# Side-chain swaps in a minibinder against a Legionella coiled-coil protein

The surface covered by the binder ran across the helices of a coiled-coil protein from Legionella, where exposed aromatic and aliphatic side chains lay among acidic and basic ones. The 68-residue minibinder met it with two helices and their connecting loop.

Target sequence: MRFFSQLPPLQLYKTLYQMTLEELEGLNRSYEPEFVQLGMREAEEERNLAEYRREMATLRSHQENHNPPELSAQITTFVLAIKASEKKLETIQQEVAALTNELRKVNAVLAQKRKETIQHPQEKYSPAPTSPNSP

Starting binder sequence: MSREERRYRRFFRQANRLLAERAASPPRPPEPREGDPEAGAAILAWLREVDGLEGEYQRLKRRFRASQ

Here is the predicted structure of the unmutated complex.
């Protein structure tokens, strides 16, 4: 859910500030499934890439002594797997960066809204003008 | 829910706590107002401070990954 990733920073802030505390807390929680899935996929792909690189290094050391066609073909397979894994990891990392960027801003506005609620406790009971982001 | 999923959910909550705690430190930005460039500039400066938290998040992530 990348609703805010394309907004200019000031417009993003204005949009978040218009939301109620309850809406912001809900929005913040809504990032959890994607955060978890991207994190797990990133870790898995990092492990895959490290394994491919380790295995290819072993095969290349054998190639220095004897280079039959099947060894060369196997190395080519790992080269392709490494390139595919690197591209996939780059995409995952870009999505993680975009997600954490939004998460930082949502948490920042949440913190601001919580300070406003503490400073004006009577307004939480009445949806008064000092909570300007009530829908 | 898998054990790994539960572990990452705890990490999400830790990351949220860190970001919320650190974002509460800078001076509060003014309320956004139409046609007020000084308020806009203050808000943008505050968001730049918030963006500076990326390094702290990355350090938390490294510790999380190393703990397994």
């Amino acid at each position: 859910m990348r609703f805010f990733s394309q907004l200019p920073p000031l417009q993003l802030y204005k949009t978040l500030y218009q939301m109620t505390l309850e809406e912001l807390e809900g929005l913040n929680r809504s990032y959890e499934p994607e955060f978890v899935q991207l994190g797990m996929r990133e870790a898995e792909e990092e492990r895959n890439l490290a394994e491919y690189r380790r295995e290819m290094a072993t095969l290349r050391s054998h190639q220095e002594n004897h280079n039959p066609p099947e060894l060369s073909a196997q190395i080519t397979t790992f080269v392709l797997a490494i390139k595919a894994s690197e591209k996939k990891l780059e995409t995952i990392q870009q999505e993680v960066a975009a997600l954490t960027n939004e998460l930082r801003k949502v948490n920042a506005v949440l913190a601001q809204k919580r300070k406003e609620t503490i400073q004006h406790p009577q307004e939480k009971y009445s949806p008064a003008p000092t909570s300007p982001n009530s829908p | 829910m898998s054990r790994e999923e539960r572990r990452y959910r705890r990490f999400f909550r830790q990351a949220n706590r860190l970001l919320a705690e650190r974002a509460a430190s800078p001076p509060r930005p003014p309320e956004p107002r139409e046609g007020d460039p000084e308020a806009g500039a203050a808000i943008l400066a505050w968001l730049r401070e918030v963006d500076g938290l990326e390094g702290e998040y990355q350090r938390l992530k490294r510790r999380f990954r190393a703990s397994q």

All structures and binding effects were computed rather than measured, and may be mistaken. Each mutant was made from the incumbent, the best binder design up to that point.

## Ala15→Thr

Swapping Ala15 for threonine in the first helix raised predicted affinity, and the mutant became the incumbent. Alanine had only grazed target Phe35, whereas threonine rested against it, so the larger, branched side chain probably filled space beside the ring. Nearby, binder Asn16 gained a hydrogen bond to target Asn28, while binder Arg13 lost its salt bridge to target Glu32.

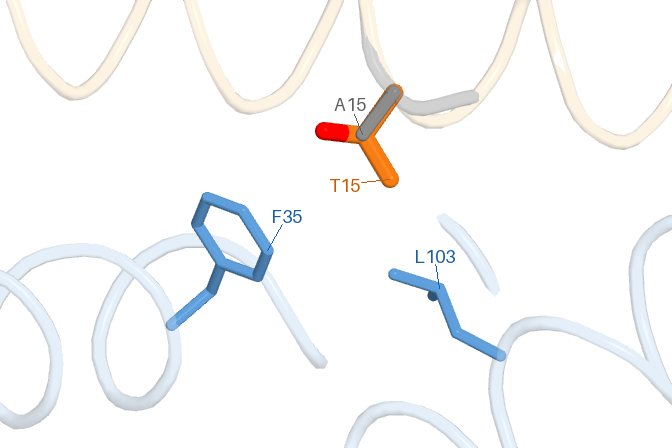
Ala15→Thr is shown with the old side chain in gray, the new one in orange, and target Phe35 and Leu103 in blue. Dashes in these pictures mark polar contacts in a single prediction; the description keeps to bonds found in a majority of the models.

## Pro30→Asn and Lys61→Gln

The mutant combining Pro30→Asn and Lys61→Gln ranked far lower and was discarded. In the second helix, Lys61 had formed a salt bridge with target Glu42, which neutral glutamine scarcely reached. In the loop, Asn30 lost proline's light contact with target Tyr13, and neighboring prolines lost packing against target Tyr13 and Lys14. The missing charge pair, a more flexible loop, or both could have been responsible.

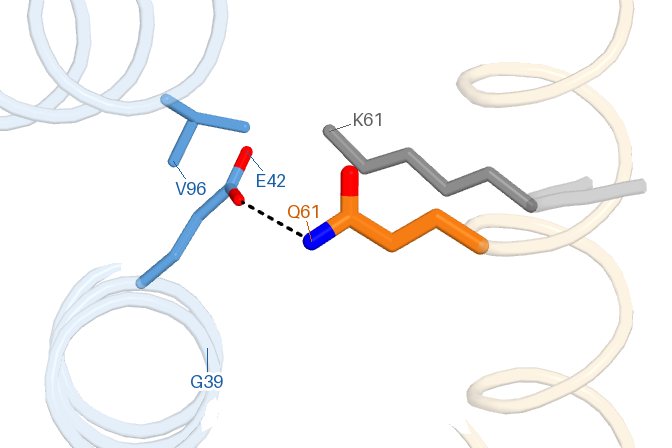
Lys61→Gln is shown with target Gly39, Glu42 and Val96.

## Leu19→Trp and Gly40→Thr

Together, Leu19→Trp and Gly40→Thr were predicted to be beneficial, and both were kept. In the first helix, leucine had lain against target Leu103, Arg104 and Asn107; the broader tryptophan covered Thr100, Leu103 and Arg104. Position 40, in the second helix, only brushed target Leu10 before and after. New backbone hydrogen bonds elsewhere suggested a small adjustment in fit, but neither swap could be credited alone.

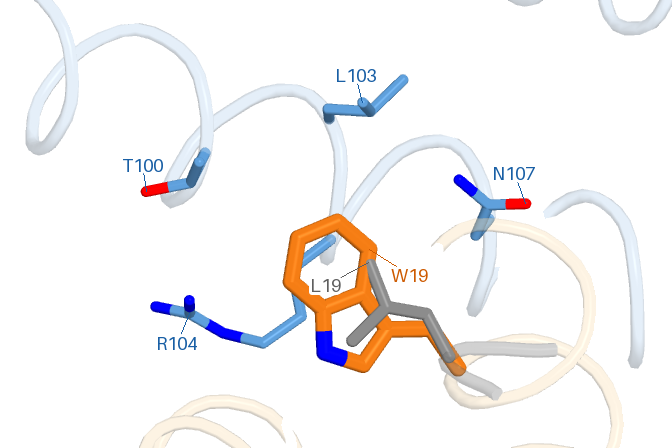
Leu19→Trp is shown with target Thr100, Leu103, Arg104 and Asn107.

## Glu21→Asp

Glu21→Asp was predicted to be neutral, and the incumbent stayed. Neither acid made lasting contact with the target from this first-helix position, so shortening the side chain presumably had little to disturb.

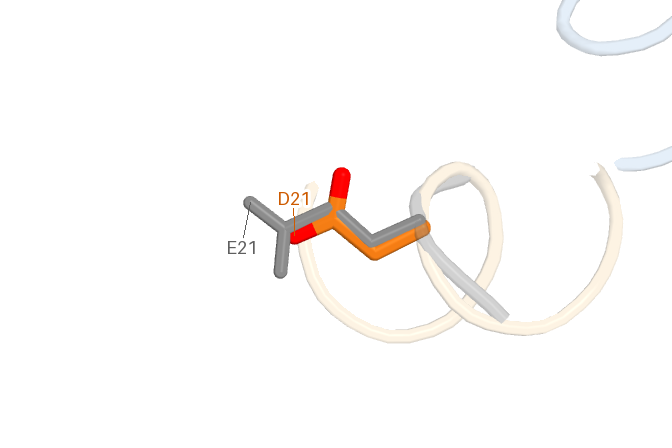
Glu21→Asp is shown with no target residue near enough to draw.

## Glu4→Thr and Ile43→Gly

With Glu4→Thr and Ile43→Gly, the mutant was expected to be a weaker binder and was dropped. Threonine preserved the contact with target Met40. Glycine, however, gave up isoleucine's packing against target Leu10 and Tyr13, leaving only a faint contact with the tyrosine. Lost hydrophobic surface and glycine's poor helix propensity made position 43 the likelier cause.

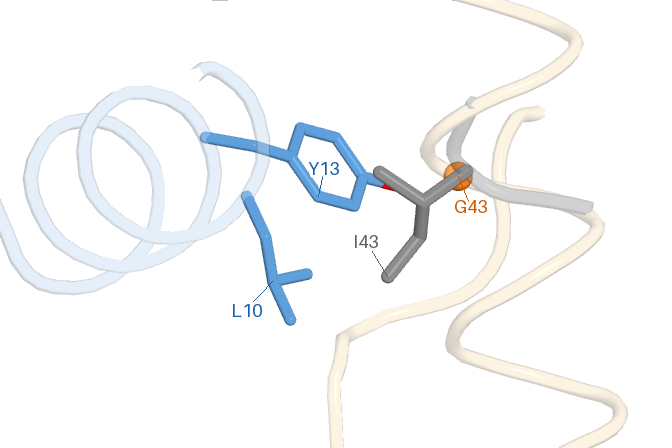
Ile43→Gly is shown beside target Leu10 and Tyr13.

## Leu53→Ile and Glu54→Phe

Predicted affinity was much lower after Leu53→Ile and Glu54→Phe, so neither was retained. Both new side chains in the second helix pressed against target Arg104, and phenylalanine also reached target Ala97, but the salt bridge from Glu54 to that arginine was gone. The first helix lost contacts too. The added nonpolar packing may have been a poor substitute for the charge pair, although isoleucine could also have strained the helix.

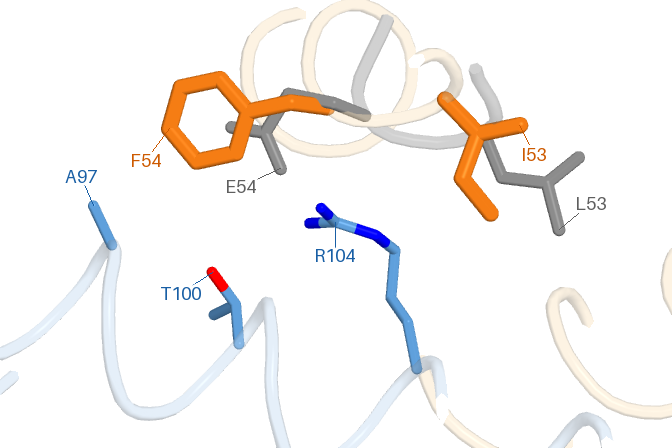
Leu53→Ile and Glu54→Phe are shown with target Ala97, Thr100 and Arg104.

## Pro26→Phe and Trp46→Tyr

The mutant carrying Pro26→Phe and Trp46→Tyr ranked higher and took over as incumbent. In the second helix, tyrosine kept tryptophan's packing against target Tyr13, Ala108 and Gln112. It lost target Val109 but added hydrogen bonds to Gln112 and the backbone of Ala108. Phe26, in the loop, merely skimmed target Lys115. The hydrogen bonds offered one explanation, though removing a proline might also have let the loop settle differently.

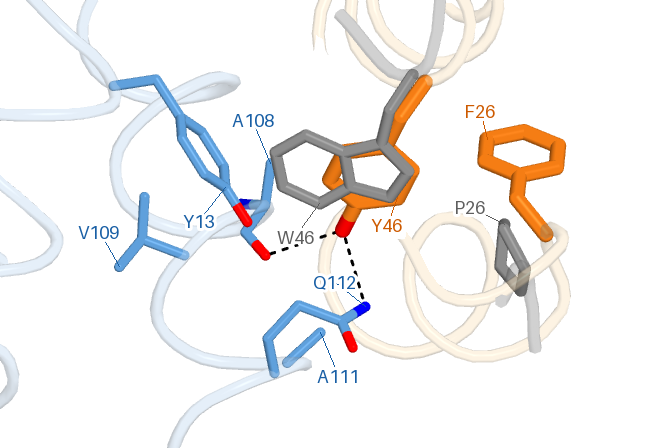
Trp46→Tyr and Pro26→Phe are shown with target Tyr13, Ala108, Val109, Ala111 and Gln112.

## Phe11→Tyr and Tyr46→Trp

Pairing Phe11→Tyr with the reversal Tyr46→Trp left predicted affinity about the same, and the incumbent stood. Either ring at position 11 lay against target Phe35. Tryptophan regained target Val109 and gave up tyrosine's hydrogen bonds. Unless Tyr11 masked a loss, those bonds were probably not the whole reason for the preceding gain.

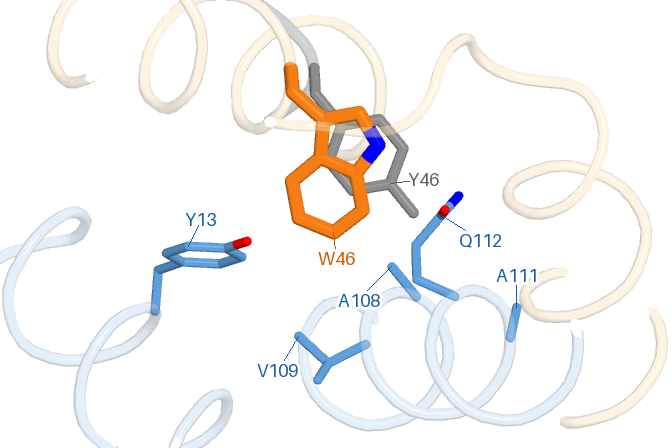
Tyr46→Trp is shown among target Tyr13, Ala108, Val109, Ala111 and Gln112.

## Arg65→Glu

The charge reversal Arg65→Glu was predicted to be harmless, but was not adopted. Arginine had formed salt bridges with target Glu42 and Glu46 and touched Ala43; glutamate instead put a negative charge near both acids. These contacts did not explain the tolerance, though an exposed, mobile helix end might contribute little.

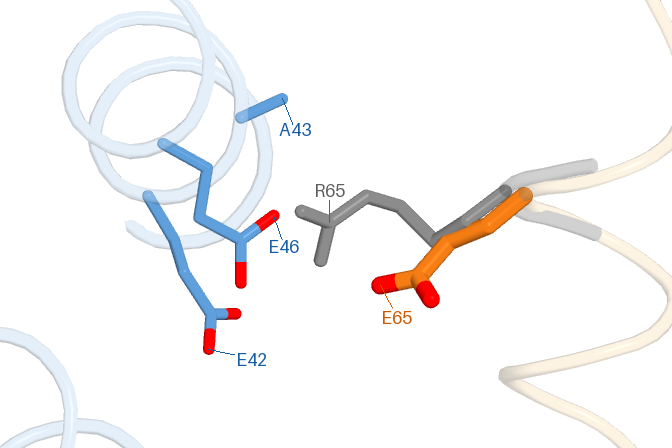
Arg65→Glu is shown with target Glu42, Ala43 and Glu46.

## Glu5→Arg and Ala20→Asp

The mutant with Glu5→Arg and Ala20→Asp ranked about level with the incumbent and was set aside. Arg5 retained contact with target Met40 and added Val36. Asp20 exchanged alanine's packing against target Asn107 for a backbone hydrogen bond and formed a salt bridge with target Arg114. Packing lost by binder Asn16 and Ala23 may have offset these additions.

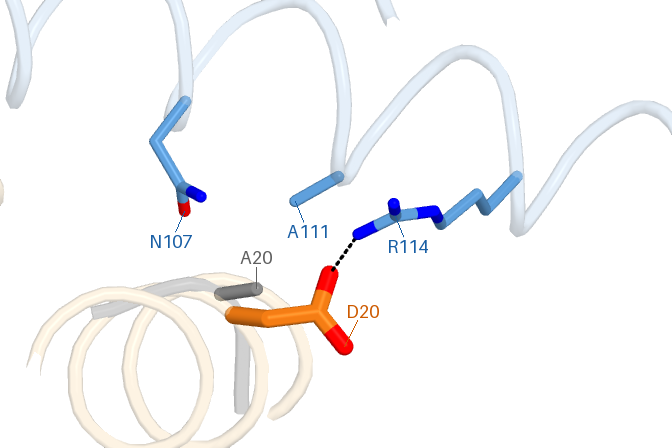
Ala20→Asp is shown with target Asn107, Ala111 and Arg114.

## Trp19→Asp

Predicted affinity hardly moved with Trp19→Asp, and tryptophan stayed. Aspartate lost the ring's contacts with target Thr100 and Leu103, but formed a salt bridge with Arg104 and a hydrogen bond with Asn107. On this chemically mixed patch, polar interactions apparently could stand in for broad packing.

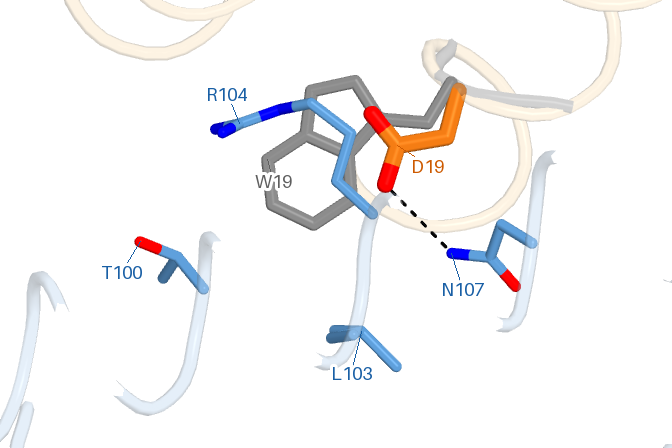
Trp19→Asp is shown beside target Thr100, Leu103, Arg104 and Asn107.

## Thr15→Ile and Trp19→Glu

Thr15→Ile and Trp19→Glu were jointly predicted to be neutral and were not carried forward. Isoleucine met target Phe35 as threonine had, suggesting that bulk mattered more there than the hydroxyl. Glutamate, like aspartate, traded much of tryptophan's packing for a salt bridge with target Arg104.

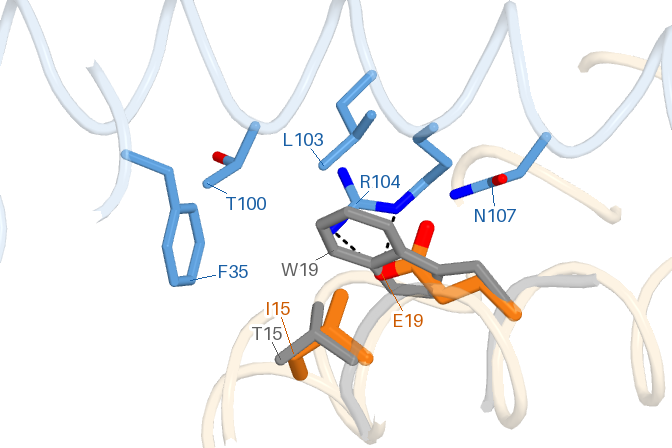
Thr15→Ile and Trp19→Glu are shown with target Phe35, Thr100, Leu103, Arg104 and Asn107.

## Glu31→Asn

The loop swap Glu31→Asn made no clear difference to the ranking, leaving the incumbent in place. Asparagine stayed against target Tyr17, added a hydrogen bond to it, and removed a negative charge near target Glu116. Both changes looked favorable, so the contacts alone did not account for the outcome.

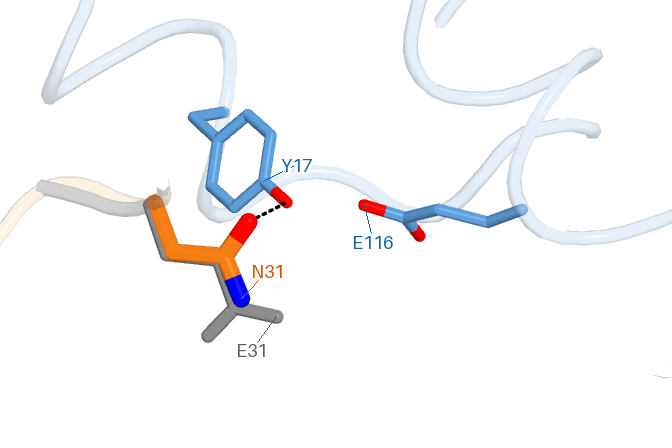
Glu31→Asn is shown with target Tyr17 and Glu116.

## Arg9→Met and Tyr46→Arg

The combination of Arg9→Met and Tyr46→Arg was predicted to be deleterious and was rejected. Methionine still touched target Glu32 but could not preserve the salt bridge. Arg46 kept the hydrogen bond to the backbone of target Ala108, yet lost the ring's packing against Tyr13, Ala108 and Gln112. This fitted a preference for an aromatic residue at position 46, although the lost charge at position 9 may have contributed.

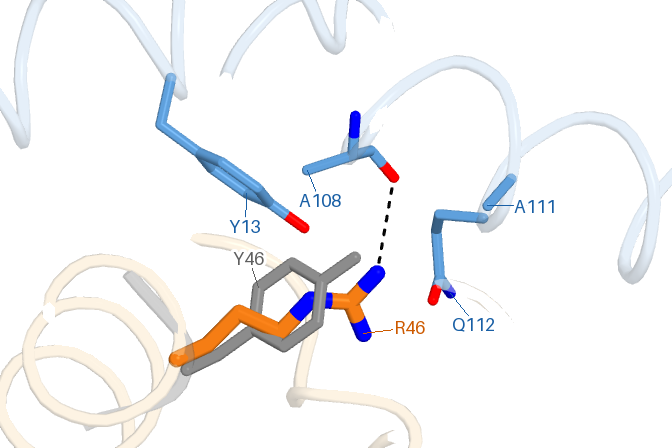
Tyr46→Arg is shown with target Tyr13, Ala108, Ala111 and Gln112.

## Trp19→Met and Tyr57→Phe

With Trp19→Met and Tyr57→Phe, the mutant was expected to bind about as well as the incumbent and did not replace it. Methionine retained tryptophan's contacts except that with target Thr100. Phe57, in the second helix, kept tyrosine's contact with Thr100 and also reached target Phe35. Neither the indole nor the hydroxyl appeared essential.

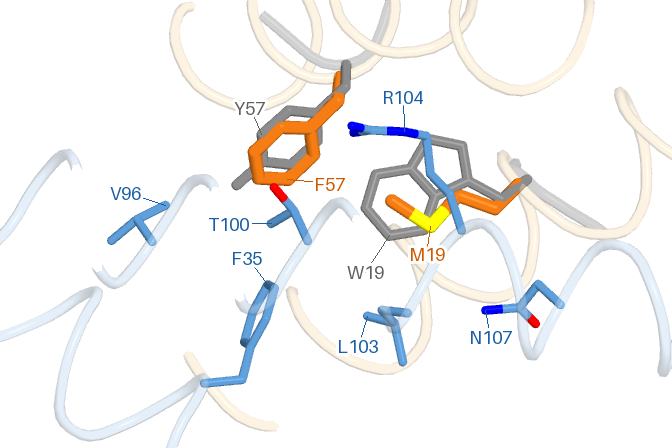
Trp19→Met and Tyr57→Phe are shown with target Phe35, Val96, Thr100, Leu103, Arg104 and Asn107.

## Arg17→Val and Ala24→Asp

Arg17→Val with Ala24→Asp left predicted affinity essentially unchanged, and neither swap was kept. Position 17 had no persistent target contact with either residue. Asp24 replaced a backbone hydrogen bond to target Lys115 with packing and a salt bridge, perhaps an even exchange once the cost of shedding water was paid.

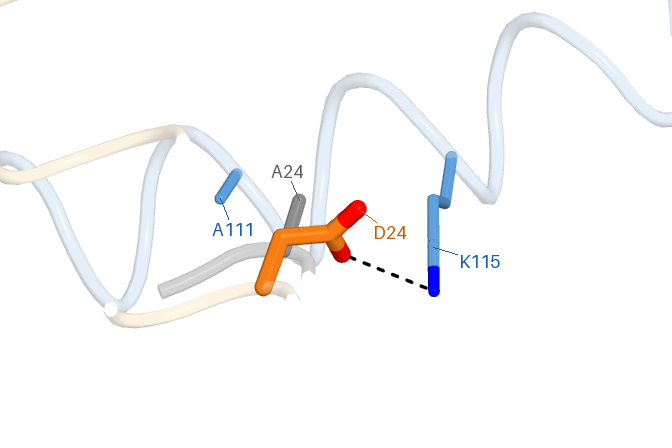
Ala24→Asp is shown beside target Ala111 and Lys115.

## The resulting design

The best design carried Ala15→Thr, Leu19→Trp, Pro26→Phe, Gly40→Thr and Trp46→Tyr. It ranked far higher than the starting binder, and its interface was modelled with confidence.

Final binder sequence: MSREERRYRRFFRQTNRLWAERAASFPRPPEPREGDPEATAAILAYLREVDGLEGEYQRLKRRFRASQ

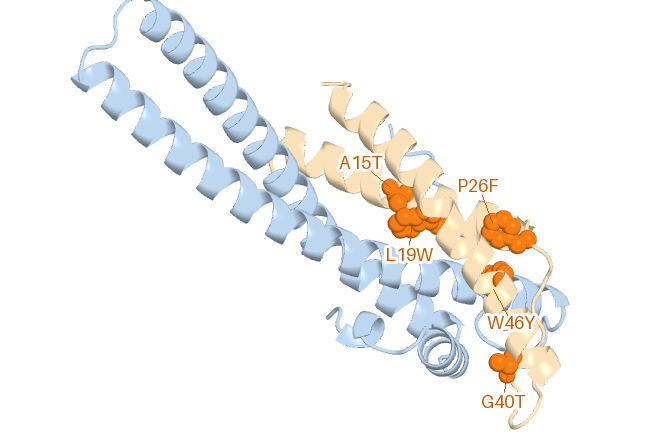
The final complex is shown with the target in pale blue, the binder in pale orange, and side chains that differ from the start as orange spheres.

## What the target wants from a binder

The predictions favored covering the target's exposed rings. Target Phe35 was met by binder Phe11 and Phe12 and by position 15, where threonine improved on alanine and isoleucine appeared to serve equally. Around target Leu10 and Tyr13, the favored designs had a hydrophobic isoleucine at binder position 43 and tyrosine or tryptophan at 46.

They also kept binder Arg9, Glu54 and Lys61 opposite target Glu32, Arg104 and Glu42, respectively. The predictions argued against removing those charges, replacing binder Pro30 or Leu53, or placing glycine at 43 or arginine at 46, though each warning came from a double mutant.

Binder position 19 accepted either a large nonpolar side chain or an acid paired with target Arg104, and position 65 tolerated either charge. New polar contacts from positions 20, 24 and 31 brought no evident gain, so the predictions favored preserving the packing and the established charge pairs at 9, 54 and 61 over adding such contacts.